Student: A methionine in a strand of the target stands out, because both a strand and a helix of the binder touch it. The target is a 4'-phosphopantetheinyl transferase superfamily protein from Nonomuraea, possibly one domain of it, and its partner is a 67-residue minibinder.

The target sequence is: MNVLMGVDALQPDRVERAMARWGAAYSAKVCSEAELSEWGSLPGGVAACLAVKECLIKAVGGRTYPFDWHGLSAGGPACPAARDLLEDAGRAFGAATGAGTTRLTGCAVPARGLRGAALWGHSGDHIVAMAVLVEEGTC

The starting binder is: EIKIEIDTDEKGEVKEASIMKYDKDKESLSLSARFDSEFPDAKKIIKLVFQEFLEHLQEIQEEKEKQ

A model of the two together, with the target as the first chain:
């Protein structure tokens, strides 16, 4: 089974400035309606969703063109095989940043037949995310 | 620019160059990796790569605080 992995850290202030400038148009460009429902009410949730999607881009080797954020999925139930691969990393993240600050979510790159799991949380002034993708049939 | 290479030739696989690059303009750090989950220590490798990433991020954050 092939495993693809990406890790990203970003400052939410950058995303907050984009949202202040462009409003709901920015959020809708990055997030689907389902993702806005899941992430939009969380403090820094759009930034976290973006960080997970950046992990997916890195895991698959870069953007495809024309690029569409909605071709990447963040949220929903995690693929169990991918979740299991992240168990030790999740514990290490919680230990480094504080218990209860780490979140786990599902993710996917449907055009590639990939599904997975992602961790995210805060480390200092950054949102840190890590995603693991496996072949969809493994889930 | 920092590179982390994981070379796995168990079952004939070869893994992935990873680039850990700090982008001063975006103040972001990123890394990618690819390997076979059938490799016996896949969970351990994922953890170690992530810990290395966090260590480098903390170093960058500490350096910024001194400026």
């Amino acid at each position: 089974m092939n495993v693809l992995m990406g890790v990203d850290a970003l400052q939410p202030d950058r995303v907050e400035r984009a949202m202040a400038r462009w409003g709901a148009a920015y959020s809708a460009k990055v997030c689907s309606e389902a993702e806005l429902s899941e992430w939009g009410s969380l403090p820094g949730g759009v930034a976290a969703c973006l960080a997970v999607k950046e992990c997916l881009i890195k895991a698959v080797g870069g953007r495809t063109y024309p690029f569409d954020w909605h071709g990447l999925s963040a949220g929903g139930p995690a693929c169990p095989a991918a979740r299991d691969l992240l168990e030790d990393a999740g514990r290490a993240f919680g230990a480094a940043t504080g218990a209860g600050t780490t979140r786990l979510t599902g993710c996917a790159v449907p055009a590639r037949g990939l599904r997975g799991a992602a961790l995210w949380g805060h480390s200092g002034d950054h949102i840190v995310a890590m995603a693991v993708l496996v072949e969809e049939g493994t889930c | 620019e920092i590179k982390i290479e994981i070379d796995t030739d168990e079952k004939g696989e070869v893994k992935e160059a990873s680039i850990m690059k700090y982008d001063k303009d975006k103040e972001s750090l990123s890394l990618s990796a690819r390997f076979d989950s059938e490799f016996p220590d896949a969970k351990k490798i994922i953890k170690l790569v992530f810990q290395e990433f966090l260590e480098h991020l903390q170093e960058i954050q500490e350096e910024k605080e001194k400026q």

How do they fit together?

Tutor: Every structure and binding effect we discuss is computed rather than measured. That methionine is the target's M5. The binder's second strand runs alongside it, making backbone hydrogen bonds to target M1, V3, M5, V7 and A9. The binder's helix lays I46, F50, F53 and L54 over a largely hydrophobic target surface that includes M5, V7, L85, F93, V128 and M130.

Student: What happens when the binder swaps L to V at position 31 and S to R at position 32?

Tutor: The variant ranks about level with the start, which remains the running best. V31 keeps leucine's backbone bond and packing with target V7. R32 touches target K58, as serine does, and also reaches A59, with no evident net benefit.

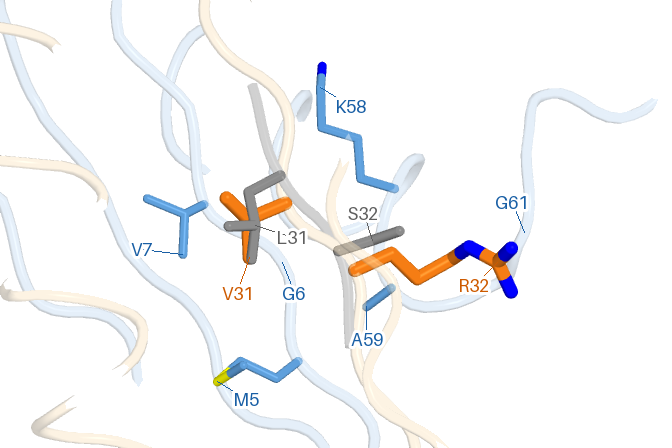
Binder L to V at position 31 and S to R at position 32, with old side chains gray, new ones orange, and target residues including V7, K58 and A59 blue. In every panel, a dashed line is a polar contact in that particular model; the text follows the consensus of the predictions, so the two can differ.

Student: And F to M at position 35?

Tutor: It is predicted to be harmless, but is not kept. Methionine preserves the backbone bond to target V3 and rests against V3 and M5, suggesting that a flexible hydrophobic chain can stand in for the ring on this strand.

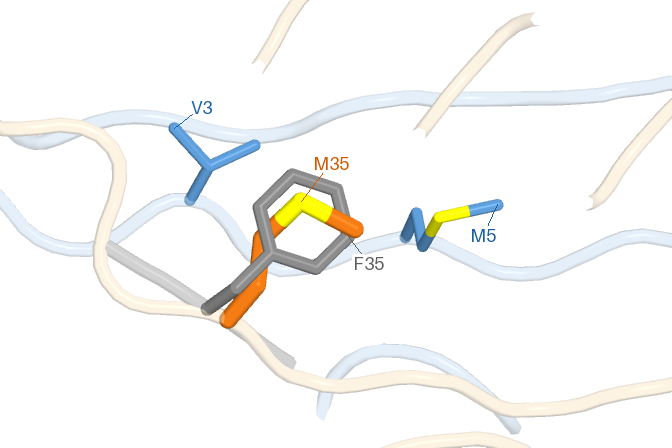
Binder F to M at position 35, beside target V3 and M5.

Student: What about R to K at position 34 with I to F at position 46?

Tutor: This ranks lower, so both swaps are dropped. Originally, the strand's R34 lies against target L4 and the helix's I46 against M5, L85 and M130. The variant cannot be placed reliably on the target. Crowding by the larger ring is plausible, but the two effects are not separated.

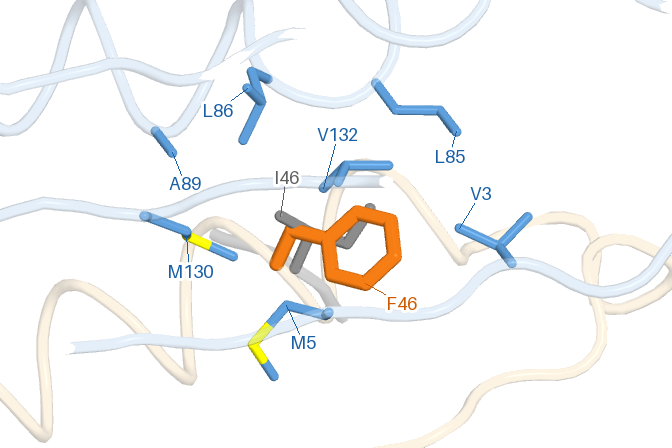
Binder I to F at position 46, with target residues including M5, L85 and M130.

Student: How does F to N at position 50 fare?

Tutor: Predicted affinity hardly moves, and the start stays. F50 reaches from the helix to target V7, A89, F93, V128 and M130. Asparagine retains only A89 and M130, adding a hydrogen bond to the A89 backbone. Meanwhile, binder F39 gains contact with target M1, D84 and L85, which may offset the loss of the ring.

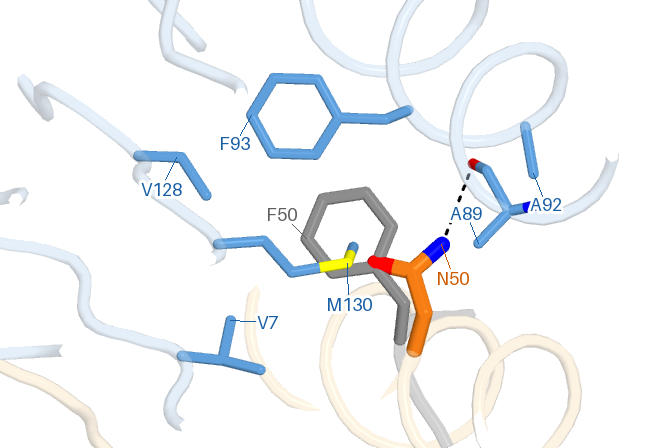
Binder F to N at position 50, among target residues including V7, A89, F93 and M130.

Student: What does E to F at position 27 do?

Tutor: The ranking is essentially unchanged, so the swap is left behind. Both residues lean on target Q11, but the backbone hydrogen bond to target H126 disappears with phenylalanine. A ring seems to offer no advantage at this polar spot.

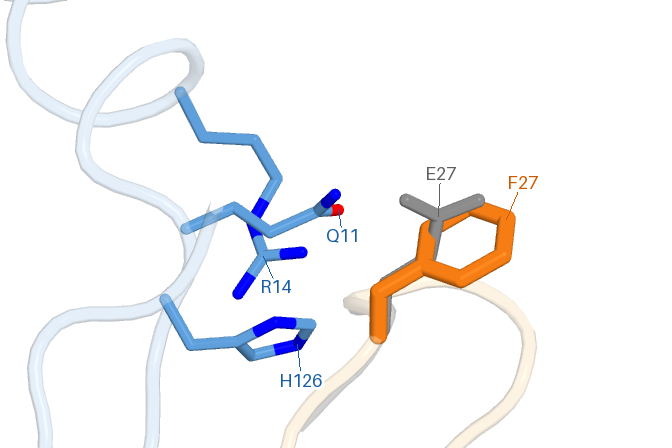
Binder E to F at position 27, near target Q11, R14 and H126.

Student: And F to H at position 35?

Tutor: This is expected to leave affinity much the same, and is not adopted. The more polar histidine has no consistent contact with the target, whereas phenylalanine bonds to the V3 backbone and touches V3 and M5. The contacts do not explain why that loss is tolerated.

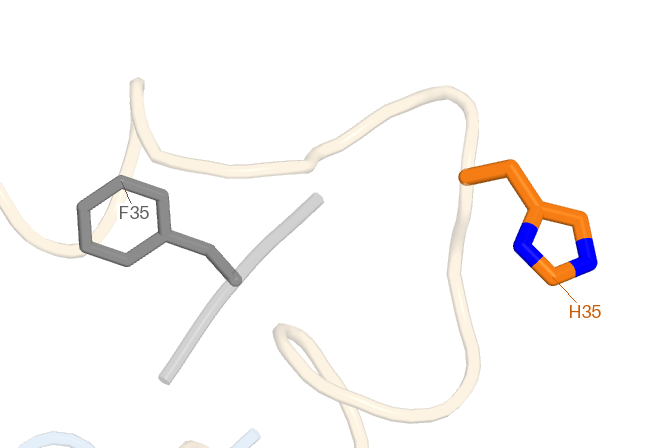
Binder F to H at position 35, with the old binder overlaid on the new pose.

Student: What comes of K to L at position 47 with F to M at position 53?

Tutor: The modelled interface deteriorates, and neither helix swap is kept. L47 still meets target D88 but loses lysine's reach to A89 and A92. M53 retains target V7, D8 and A9 but loses V128, and binder F50 also loses target V7. Thinner packing along the helix may be responsible, though neither swap can be blamed alone.

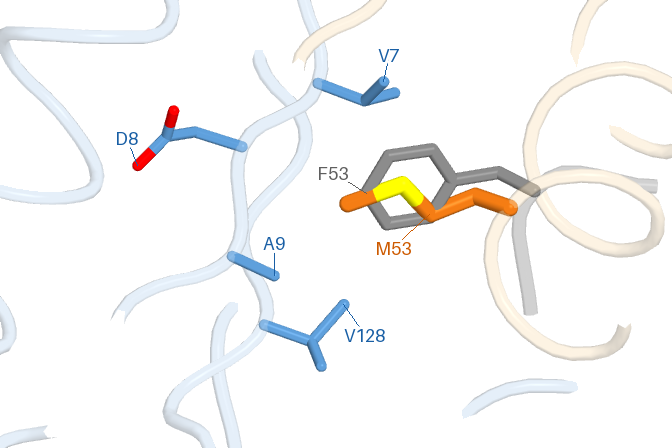
Binder F to M at position 53, with target V7, D8, A9 and V128.

Student: How about K to I at position 26 and S to G at position 28?

Tutor: They roughly tie with the running best, which stands. In the loop, I26 touches target Q11 and removes a positive charge near target R14. Position 28 only grazes the target either way. Backbone bonds from the binder to target A9 and H126 vanish, so a strand loosened by glycine might cancel any relief from repulsion.

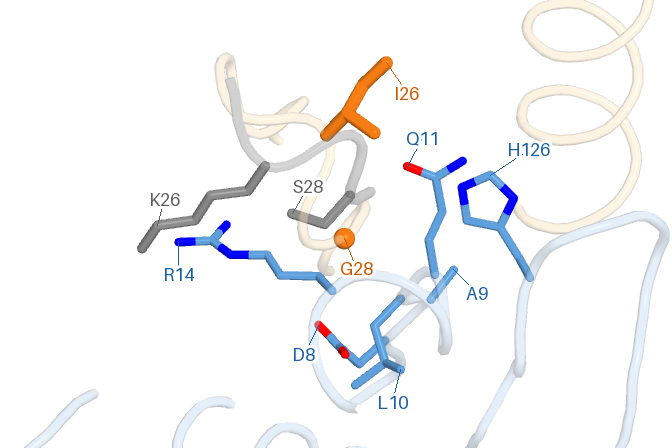
Binder K to I at position 26 and S to G at position 28, near target residues including D8, A9, Q11 and R14.

Student: And S to A at position 37?

Tutor: That ranks far higher and becomes the running best. Alanine keeps the backbone pairing with target M1, giving up serine's additional hydrogen bond and packing there. Nearby, binder F39 settles against target M1, D84 and L85. Removing the hydroxyl may let the start of the helix sit more snugly. Those F39 contacts also appear with N50, without a net gain, but here the F50 ring is still present.

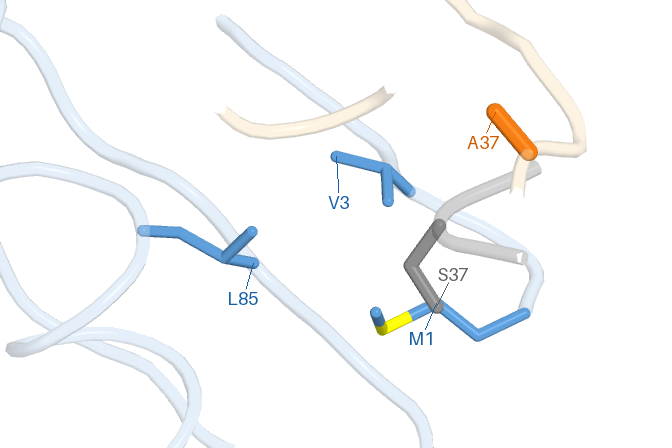
Binder S to A at position 37, with target M1, V3 and L85.

Student: With A37 in place, what does F to Y at position 35 do?

Tutor: It is expected to reduce affinity sharply, so F35 stays. Tyrosine holds the backbone bond to target V3, but its packing shifts from V3 to M5, and binder F39 loses target D84. The added hydroxyl may disturb the fit around F39. Methionine and histidine are smaller, which could explain their tolerance, although those variants still carry S37.

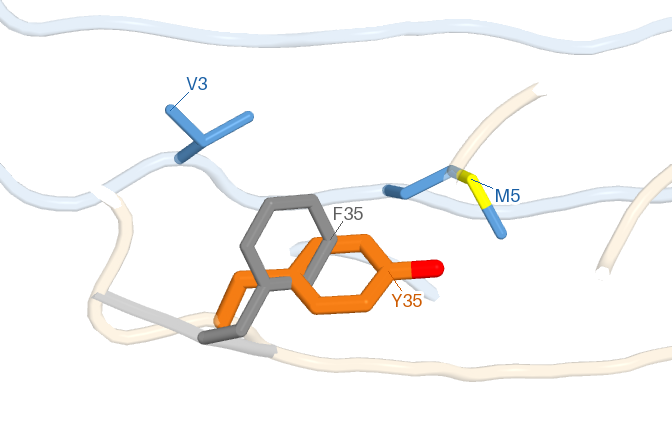
Binder F to Y at position 35, beside target V3 and M5.

Student: What about S to V at position 30?

Tutor: The swap is predicted to be harmful and is discarded. Either strand residue touches target K58, while binder E27 loses a hydrogen bond to target Q11. A small polar group may suit the lysine's surroundings better, but the contacts give no clear cause.

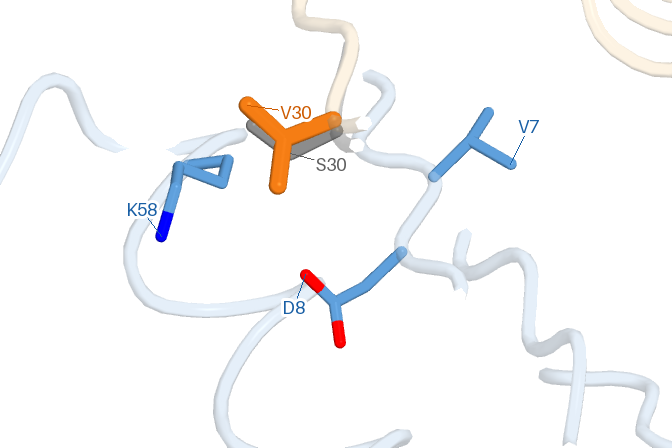
Binder S to V at position 30, near target V7, D8 and K58.

Student: And I to W at position 46?

Tutor: The variant ranks far lower, and I46 is retained. Isoleucine nestles among target M5, L85 and V132, whereas tryptophan yields no dependable binding arrangement. Together with the variant containing F46, this suggests that the space fits an aliphatic side chain but not a bulky ring.

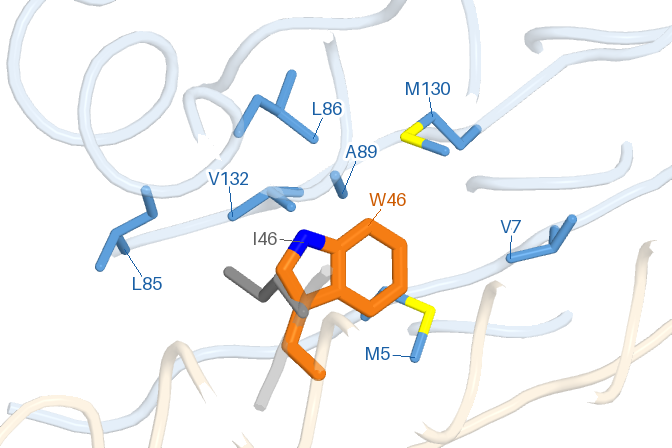
Binder I to W at position 46, among target residues including M5, L85, M130 and V132.

Student: How do S to L at position 32 and A to M at position 42 fare?

Tutor: Together they are predicted to be very harmful, and both are dropped. Beforehand, S32 touches target K58 and A42 just brushes target V3 and L85. Afterwards, the binder's placement is too uncertain to read contacts. Since the variant with a large arginine at position 32 is tolerated, crowding at position 42 is a reasonable suspicion, but no variant isolates it.

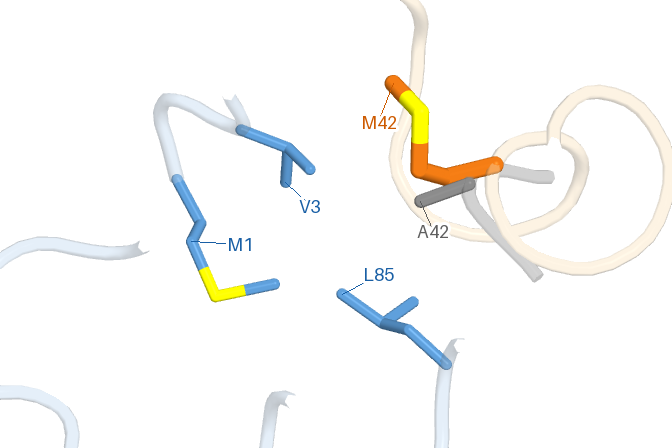
Binder A to M at position 42, with target M1, V3 and L85.

Student: What happens with L to M at position 29?

Tutor: The prediction is neutral, and L29 stays. Both residues bond to target A9 through the backbone, which probably makes the choice between these similar side chains unimportant.

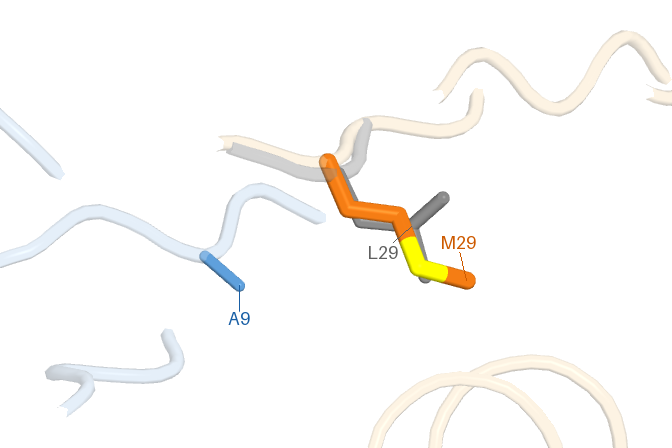
Binder L to M at position 29, beside target A9.

Student: And L to Y at position 54?

Tutor: The modelled interface is about as good as before, so the running best holds. This helix position trades leucine's contact with target F93 for packing against A96 and a hydrogen bond to its backbone. The gain and loss appear to balance.

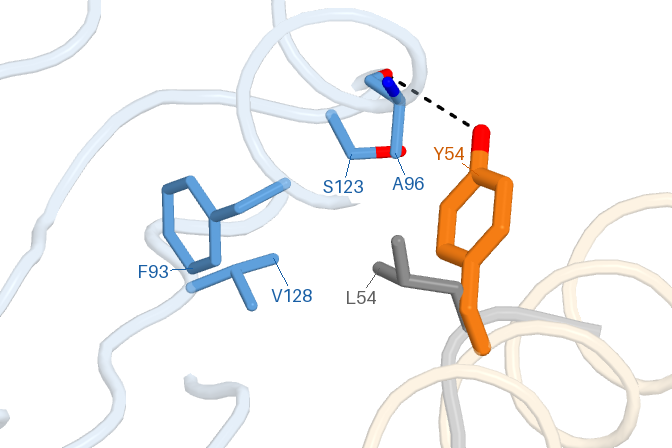
Binder L to Y at position 54, near target F93, A96, S123 and V128.

Student: What about E to N at position 27 with A to L at position 33?

Tutor: The modelled interface improves, and both swaps enter the running best. N27 keeps glutamate's hydrogen bonds to target Q11 and H126. L33 keeps the backbone bond to target M5, though alanine's packing there is lost, as is a salt bridge from binder K64 to target D125. These contacts do not account for the gain, and neither swap can take the credit alone.

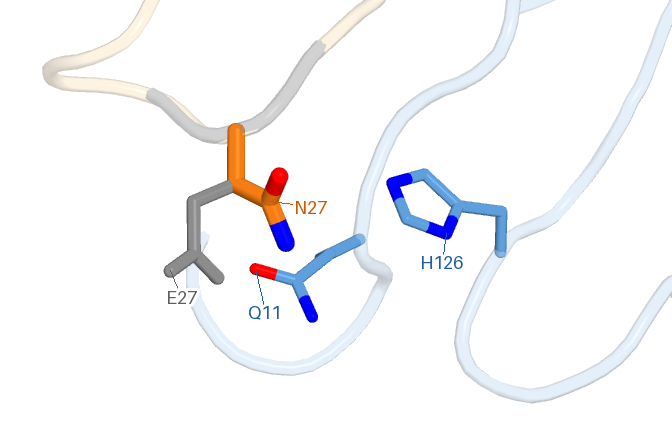
Binder E to N at position 27, with target Q11 and H126.

Student: Which design is best overall?

Tutor: That one, which ranks far higher than the start. It carries E to N at position 27, A to L at position 33 and S to A at position 37.

Its sequence is: EIKIEIDTDEKGEVKEASIMKYDKDKNSLSLSLRFDAEFPDAKKIIKLVFQEFLEHLQEIQEEKEKQ

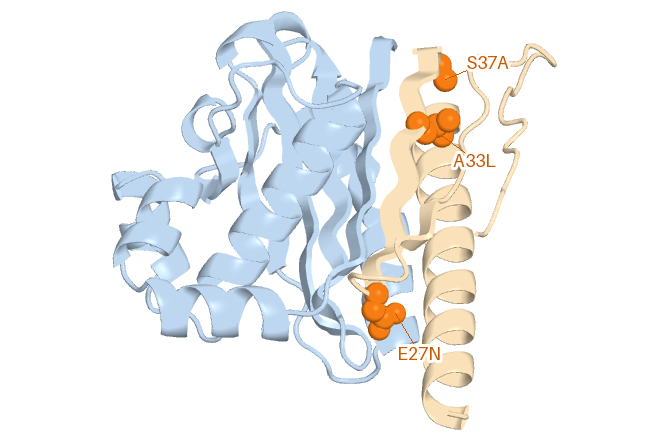
The whole final complex, with the target pale blue, the binder pale orange and the side chains that differ from the start as orange spheres.

Student: So what does this target want from a binder?

Tutor: The predictions favor a strand that pairs with the target's backbone through binder positions 29, 31, 33, 35 and 37. They prefer alanine to serine at 37, serine to valine at 30, and N27 and L33 as a pair. Beside that strand, they favor a helix covering the hydrophobic surface with F39, I46, F50, F53 and L54, flanked by K43 and K47 near target E87 and D88. Position 46 seems to need a moderately sized aliphatic residue, while 50 tolerates asparagine and 54 tyrosine.

They disfavor bulky rings at 46, tyrosine at 35, L32 combined with M42, and L47 combined with M53. Overall, they favor preserving the strand pairing and leaving the helix room to settle against the target.